Researcher: The target is a sigma-70 family RNA polymerase sigma factor from a Deltaproteobacteria bacterium.

Target sequence: MQRPGVLPIRKLEAQGFRTDEELFKLWVQGDQNSFRILLERYQTRLLKVITGWTKNTHVAEDIFQETWFKVIEHRKNFDPRKKFSTWIFQIALNLCRDNWRREKRWQMGNDEDRIFSISDAQTPEQRFLEKERSERFQEALSKLSDVEREVFMLRHFGGMSFQEISEMLKININTTLSRMHQAVSRLKKFLGDAQ

Starting nanobody, numbered sequentially like the target: QVQLVESGGGLVQAGDSLRLACAASGITFSNYTTGWFRQAPGKEREYIARIFGPLGLPYYADSVKGRYTISRDNAKNTAYLQMNSLKPEDTANYYCAAGKGGRYSYRPGGYDYWGQGTQVTVSS

The predicted pose of the binder on its target:
């Protein structure tokens, strides 16, 4: 059993336990291996959060890519006194909000925009897609208000503390806790009423 | 000046495999999303696959998932599309594309640079 807090810093670095901020600094200085490690740490978390926001796989993949393009482009502008997690999730969230506003007003360019007439599970052929993931859970997420879903996704899949979420969203911690409580309550209600 | 040059197209029989290549100059593929698209006569350009440059993660259209594999050799600045179990319906002109933004990379409008295309014809 590993003992938290007693590992030497050098051993943690040798085992890839460097902090995100240490890896980021090394990456900016030219160490591409540090970038690879940082990418691996955030790949699943970031993609899950984006998917919960967009509810569309193609869009989520694009926003995930664009998030990393922005991280790469602006890496020299990152404030090292802040948490990398807050920064990358803020970029992703802004892109998700941009996407939502565009879907609402005008659809970019092609039939896959699925203007919503493409509600999920419309035909028997869509049954496979419904069973590919926890369809009830994804449906439950879609029932949350935007602000509740935002806090839930950042906490549950993003691994962020409530203080980090509050700082990122510029809301007080009581609001964050209330939104999380409401999100969990709605999810339990929706998922607990099995017929 | 940026150039993308596709190669490897040709005439094959149904069930065959074919590997397309896209060599880039004037850009470094590892900094770009590379996409493959195809256009059959009388149809619009169809998204096939993309690989996100910095991550190297591949994504595929449902129509080719399981049969096609996108890859990239950064040392040669070249992207590849391995096409297996080809069908007559895969007959099309195949295009390589590169784009630096991450938005809309499943659509032609998400790309800044395009190759001239290489023809793939699959006979019965």
């Amino acid at each position: 059993m590993q003992r938290p807090g007693v590992l030497p810093i050098r051993k943690l670095e040798a085992q890839g336990f460097r902090t995100d901020e240490e890896l980021f600094k090394l990456w900016v200085q030219g160490d591409q291996n540090s970038f690879r490690i940082l990418l691996e740490r955030y790949q699943t978390r970031l993609l899950k959060v984006i998917t919960g926001w967009t509810k569309n796989t193609h869009v989520a993949e694009d926003i995930f890519q664009e998030t990393w393009f922005k991280v790469i482009e602006h890496r020299k502008n990152f404030d090292p006194r802040k948490k990398f997690s807050t920064w990358i999730f803020q970029i992703a969230l802004n892109l998700c909000r941009d996407n939502w506003r565009r879907e609402k007003r005008w659809q970019m360019g092609n039939d896959e925009d699925r203007i919503f007439s493409i509600s999920d599970a419309q035909t028997p052929e869509q049954r496979f897609l419904e069973k590919e993931r926890s369809e009830r859970f994804q449906e439950a997420l879609s029932k949350l208000s935007d602000v509740e879903r935002e806090v839930f996704m950042l906490r549950h899949f993003g691994g962020m503390s409530f203080q980090e979420i509050s700082e990122m969203l510029k809301i007080n911690i009581n609001t964050t806790l209330s939104r999380m409580h409401q999100a969990v309550s709605r999810l339990k209600k929706f998922l607990g009423d099995a017929q | 000046q940026v150039q993308l040059v596709e190669s490897g197209g040709g005439l094959v029989q149904a069930g065959d495999s074919l590997r397309l290549a896209c060599a880039a100059s004037g850009i470094t593929f590892s900094n770009y999303t590379t996409g493959w698209f195809r256009q059959a006569p009388g149809k619009e350009r169809e998204y096939i696959a993309r690989i996100f440059g910095p991550l190297g993660l591949p994504y595929y259209a449902d129509s080719v998932k399981g049969r096609y594999t996108i890859s990239r050799d950064n040392a040669k600045n070249t992207a590849y599309l391995q096409m297996n179990s080809l069908k007559p319906e895969d007959t099309a002109n195949y295009y390589c594309a590169a784009g630096k933004g991450g938005r809309y990379s499943y659509r032609p409008g998400g790309y800044d640079y395009w190759g001239q295309g290489t023809q793939v014809t699959v006979s019965s």

Modeller: All structures and outcomes here are computed predictions, not laboratory measurements.

Researcher: What happens when the binder's CDR3 takes serine 105 to asparagine?

Modeller: It ranks far lower than the starting design, which remains the parent. The serine hydrogen-bonds to target Asp62 and Gln65, and its backbone also bonds to Asp62. The variant has no reliable pose, but the longer amide may not fit where the small hydroxyl does.

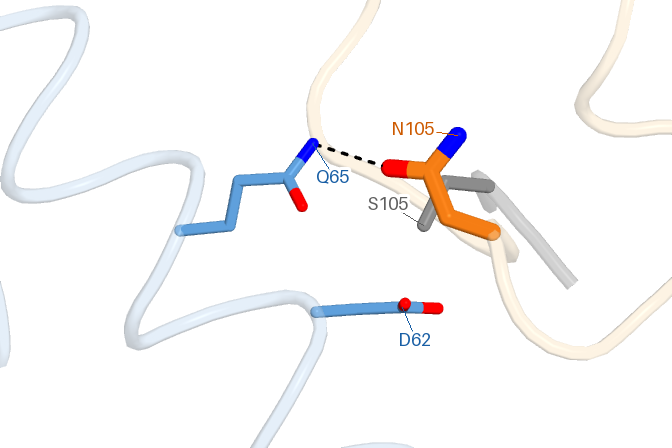
Serine 105 to asparagine, with the old side chain gray, the new one orange and target Asp62 and Gln65 blue. Here and below, any dashes link polar atoms that lie close in one sampled model; a bond that most other predictions lack is treated as absent in the text.

Researcher: What about proline 54 to leucine in CDR2, with glycine 101 to threonine and tyrosine 106 to lysine in CDR3?

Modeller: That combination is predicted to bind far more weakly. In the parent, Pro54 rests against target Phe35, Phe69 and Ile72, Gly101 grazes Phe69, and Tyr106 lies against His58 and Asp62. The variant cannot be placed with confidence. Losing either ring could disturb the packing, but no swap can be singled out.

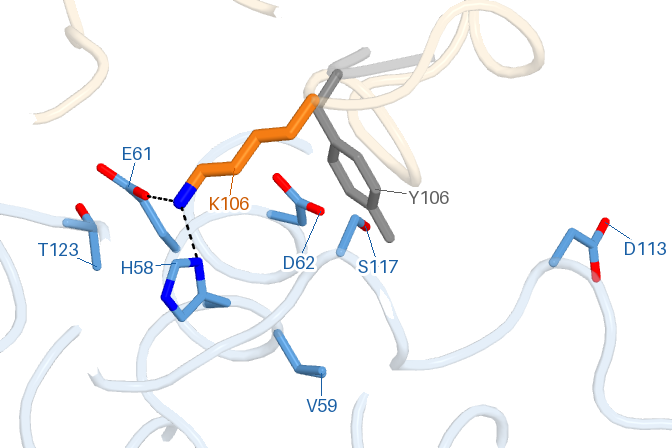
Tyrosine 106 to lysine, with target residues including His58, Val59 and Asp62.

Researcher: And threonine 33 to aspartate in CDR1, with tyrosine 104 to histidine in CDR3?

Modeller: The pair ranks far lower. The parent's Thr33 hydrogen-bonds to target Gln65, while Tyr104 bonds to target Arg102 and, through its backbone, Asp62. No dependable pose emerges. An added carboxylate may be unwelcome near this acidic helix, though the histidine could matter too.

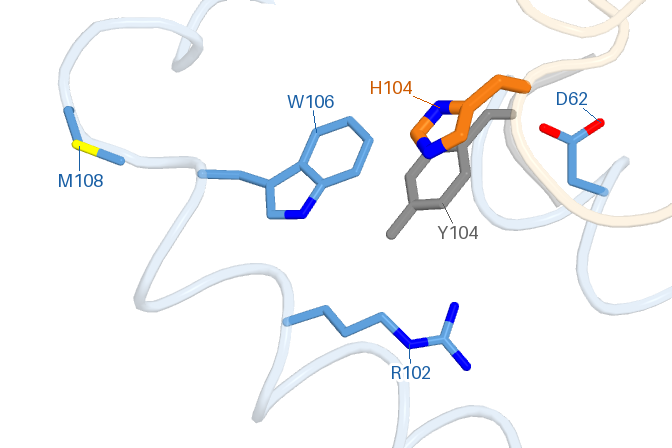
Tyrosine 104 to histidine, with target Asp62, Arg102, Trp106 and Met108.

Researcher: Suppose threonine 33 to alanine comes with lysine 100 to proline and glycine 102 to aspartate in CDR3.

Modeller: This design is predicted to bind much more weakly. Alanine lacks the hydroxyl for bonding to target Gln65. The parent's Lys100 and Gly102 only brush target Phe69, with Gly102 also near Asp62, Gln65 and Glu66. Proline might distort the loop and aspartate might be repelled, but the new contacts are too uncertain to tell.

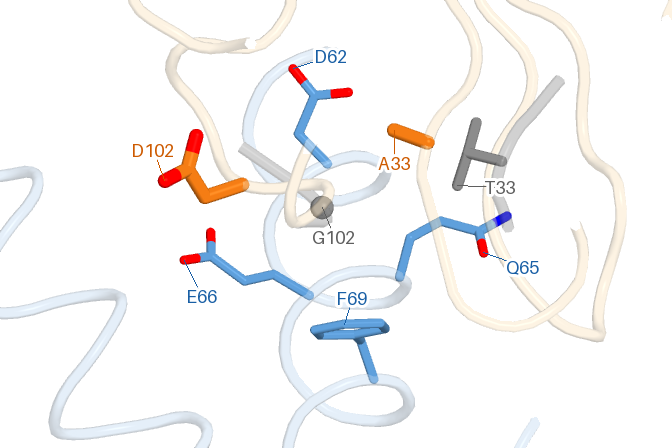
Glycine 102 to aspartate and threonine 33 to alanine, with target Asp62, Gln65, Glu66 and Phe69.

Researcher: How does a round with lysine 100 to arginine and serine 105 to valine go?

Modeller: It ranks far lower, so the starting design is still the parent. Arginine keeps the charge at a position with little contact, whereas valine removes the hydroxyl beside target Asp62 and Gln65. That makes valine the likelier cause, although the swaps come together and yield no trustworthy pose.

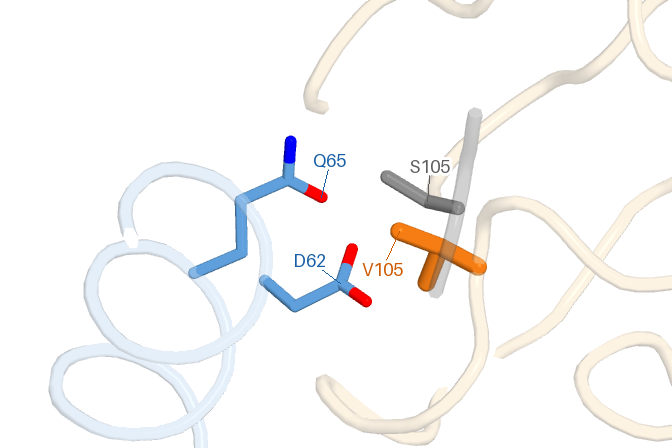
Serine 105 to valine, with target Asp62 and Gln65.

Researcher: What of serine 30 to asparagine in CDR1, with glycine 101 to arginine?

Modeller: This pair ranks higher and becomes the parent. Binder position 30 has no lasting contact before or after. Where glycine only grazes target Phe69, Arg101 packs against it and forms salt bridges with Glu66 and Glu73, despite the target's nearby Lys70. Those contacts plausibly explain the gain, though arginine is not tested alone.

The pose also moves. Binder Arg50 gains a hydrogen bond to the backbone of target His58, and Leu55 replaces Phe52 against target Trp68. Binder Pro54 leaves target Phe35, and Arg103 loses its bridge to target Glu66.

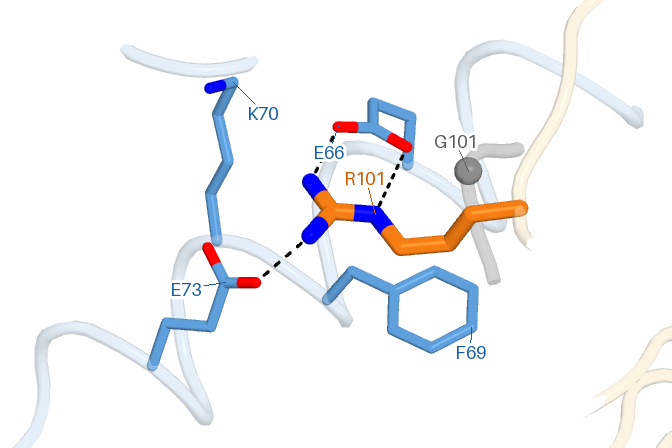
Glycine 101 to arginine, with target Glu66, Phe69, Lys70 and Glu73.

Researcher: What does arginine 103 to tyrosine do in CDR3?

Modeller: The ranking is about the same, and the parent stays. Binder Arg103 lies against target Arg102, pairing like charges. In a shifted pose, tyrosine keeps that packing without the repulsion and adds target Glu66. The contacts don't explain why this brings no gain.

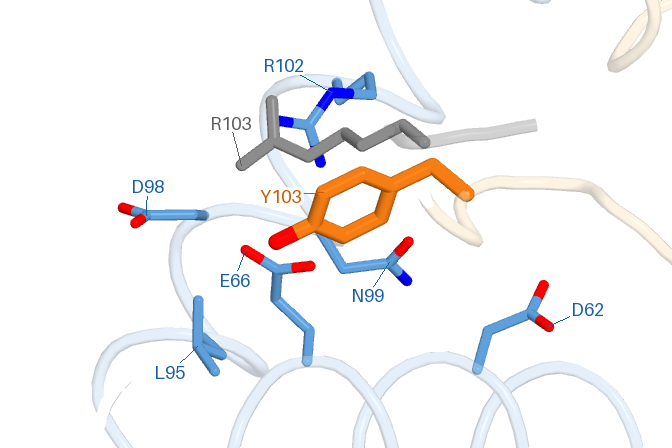
Arginine 103 to tyrosine, with target residues including Glu66, Asp98 and Arg102.

Researcher: And leucine 57 to phenylalanine and tyrosine 59 to phenylalanine in CDR2, plus glycine 102 to phenylalanine?

Modeller: Together they are predicted to bind more tightly, and all three carry forward. Phe57 keeps target Phe64 and adds Gln43, while Phe59 keeps target Glu61 and adds Phe64 and Gln65. Binder Phe102 packs against target Glu66 and Phe69, where glycine only skims Asp62. As the pose adjusts, binder Pro54 loses target Phe69 and Arg101 loses its bridge to target Glu66. Broader nonpolar packing probably outweighs those losses, but the credit belongs to the group.

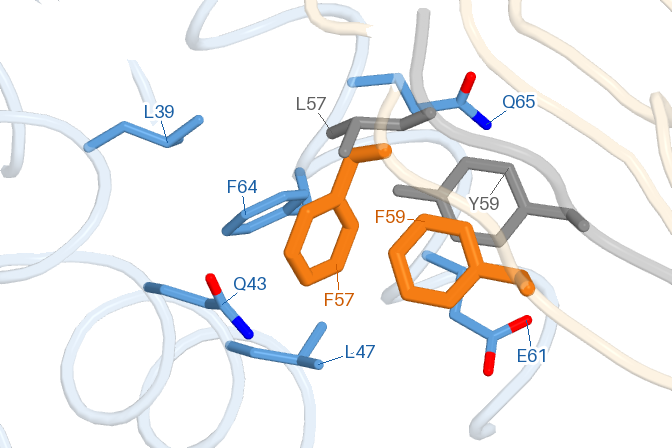
Tyrosine 59 to phenylalanine and leucine 57 to phenylalanine, with target residues including Gln43, Glu61, Phe64 and Gln65.

Researcher: How about phenylalanine 52 to asparagine in CDR2, with arginine 103 to aspartate?

Modeller: That ranks far lower. Phe52 packs against target Gln65 and Phe69; asparagine keeps Gln65, adding a backbone hydrogen bond, but loses Phe69. In this parent, Arg103 forms a salt bridge with target Asp98, whereas aspartate only grazes Asp62, Glu66 and Arg102. The binder shifts, and its Leu55 leaves target Leu39. Both reduced packing and an acid among acids may contribute.

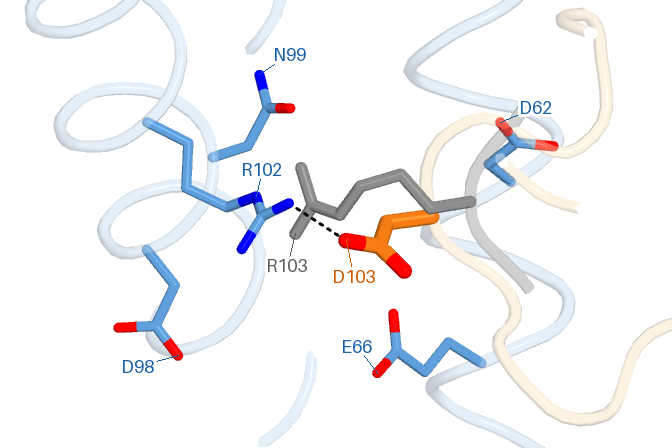
Arginine 103 to aspartate, with target residues including Asp62, Glu66, Asp98 and Arg102.

Researcher: What follows from isoleucine 51 to leucine in CDR2, arginine 103 to tryptophan and tyrosine 106 to valine?

Modeller: The variant is predicted to bind far more weakly. The parent's Ile51 hardly meets target Gln65, but Arg103 pairs with target Asp98, and Tyr106 covers target His58, Val59 and Asp62. Tryptophan cannot form that salt bridge, and valine has much less reach than tyrosine. With no credible pose, either explanation is tentative.

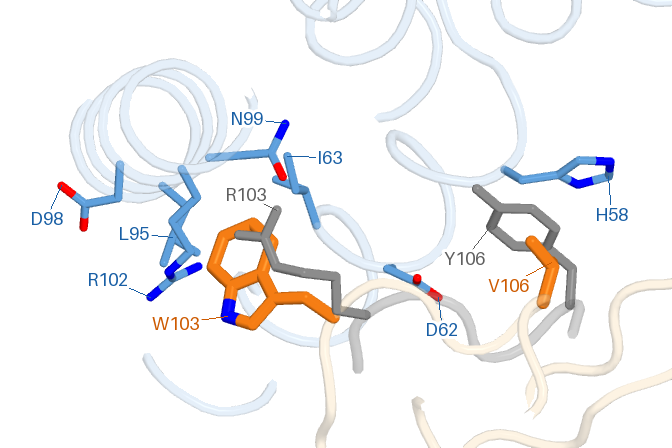
Arginine 103 to tryptophan and tyrosine 106 to valine, with target residues including His58, Asp62, Asp98 and Arg102.

Researcher: And proline 58 to threonine, alone in CDR2?

Modeller: It ranks higher and is the new parent. Neither residue holds a steady contact with the target, so the effect is presumably indirect, perhaps through a freer backbone. In the altered pose, binder Phe57 trades target Gln43 for Trp68, and Phe102 gains target Gln65. Binder Phe52 and Leu55 lose target Phe69 and Leu39, respectively.

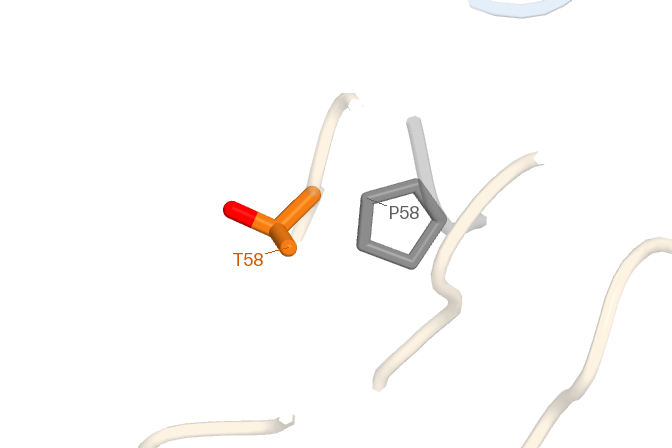
Proline 58 to threonine, with no target residue near enough to draw.

Researcher: What does arginine 50 to glutamate do in CDR2?

Modeller: With that swap, the design is predicted to bind far more weakly. Arg50 forms salt bridges with target Glu61 and Asp62 and hydrogen-bonds to the backbone of His58. The variant finds no convincing pose, most likely because reversing the charge turns attraction into repulsion.

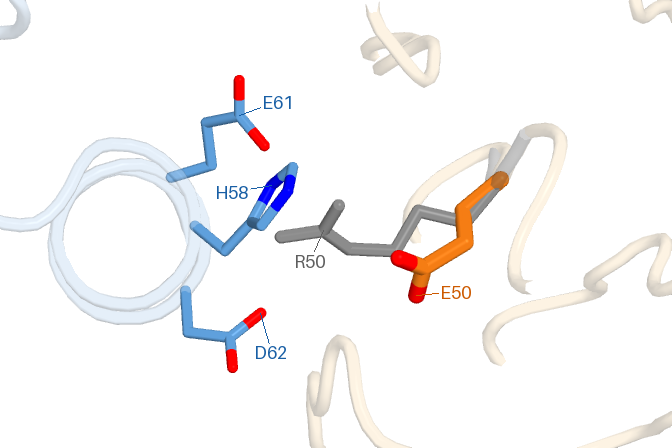
Arginine 50 to glutamate, laid onto the parent's pose, with target His58, Glu61 and Asp62.

Researcher: How does phenylalanine 52 to tyrosine fare?

Modeller: It ranks about level with the parent and is not kept. Both rings lie against target Gln65, and tyrosine adds hydrogen bonds to the side chain and backbone of Asp62. Those bonds may only repay the cost of taking a hydroxyl out of water.

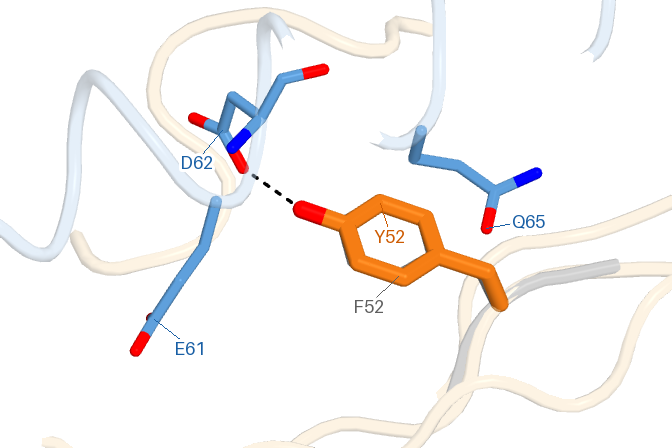
Phenylalanine 52 to tyrosine, with the parent laid onto the new pose beside target Glu61, Asp62 and Gln65.

Researcher: What about arginine 50 to lysine with phenylalanine 102 to leucine?

Modeller: The ranking is essentially unchanged, so the parent stays. Lysine loses the bond to target His58 but keeps the bridges to Glu61 and Asp62, suggesting that charge matters most here. Leucine gives up the ring's packing against target Gln65, Glu66 and Phe69 and merely brushes Asp62. That ring may therefore be dispensable, unless the swaps offset each other.

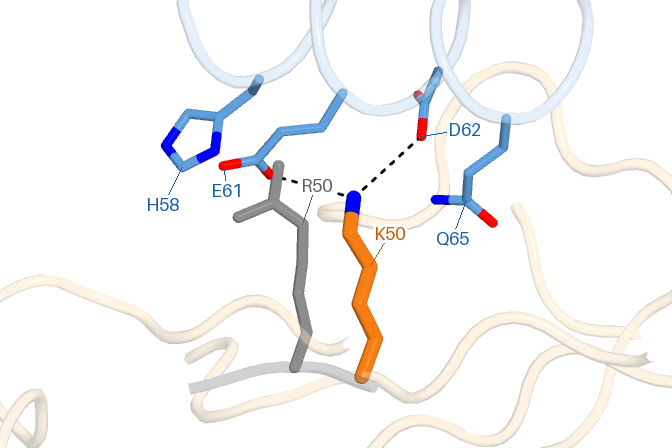
Arginine 50 to lysine, with target His58, Glu61, Asp62 and Gln65.

Researcher: And phenylalanine 52 to lysine, with serine 105 to glutamate and proline 108 to valine in CDR3?

Modeller: This round ranks far lower. It removes the ring against target Gln65 and the hydroxyl bonded to target Asp62; binder Pro108 has no persistent contact. The new arrangement is uncertain. Glutamate beside Asp62 is a plausible culprit, but any of the three could contribute.

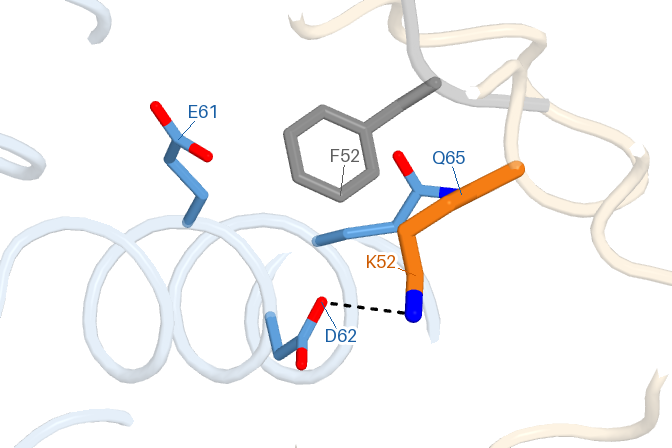
Phenylalanine 52 to lysine, with target Glu61, Asp62 and Gln65.

Researcher: Which design is best overall?

Modeller: The one carrying Asn30, Phe57, Thr58, Phe59, Arg101 and Phe102. It ranks far higher than the start, and its interface is predicted with moderate confidence.

Final sequence: QVQLVESGGGLVQAGDSLRLACAASGITFNNYTTGWFRQAPGKEREYIARIFGPLGFTFYADSVKGRYTISRDNAKNTAYLQMNSLKPEDTANYYCAAGKRFRYSYRPGGYDYWGQGTQVTVSS

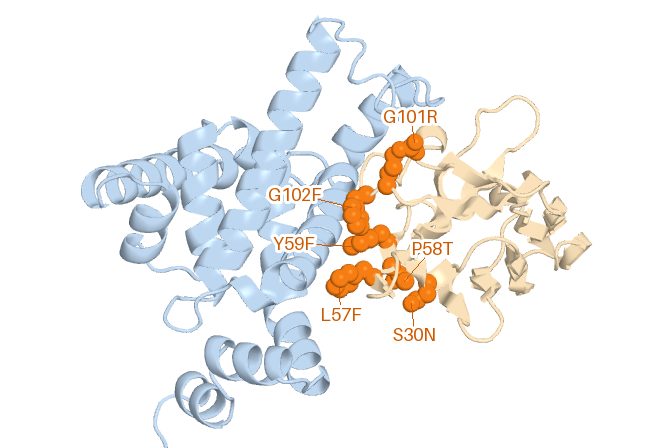
The whole final complex, with the target pale blue, the binder pale orange and side chains that differ from the start as orange spheres.

Researcher: What does this target want from a binder?

Modeller: The predictions favor a positive side chain at binder position 50, facing target Glu61 and Asp62. Asp62 also takes hydrogen bonds from the backbones of binder Tyr104 and Ser105 and from the serine's small hydroxyl; every design replacing that serine ranks far lower. Binder Tyr106 covers target His58, Val59 and Asp62 and seems worth keeping, though it is never changed alone.

They also favor nonpolar packing, with binder Leu55, Phe57 and Phe59 over target Phe35, Leu47, Phe64, Trp68 and Ile72, and either phenylalanine or tyrosine at binder position 52 against target Gln65. In the binder, threonine outranks proline at 58, position 103 tolerates arginine or tyrosine, and Arg101 and Phe102 belong to favored combinations without being proven individually.

Above all, they favor avoiding acidic side chains near the target's Glu61, Asp62 and Glu66. Every design adding one ranks far lower, although only the swap at binder position 50 shows this in isolation.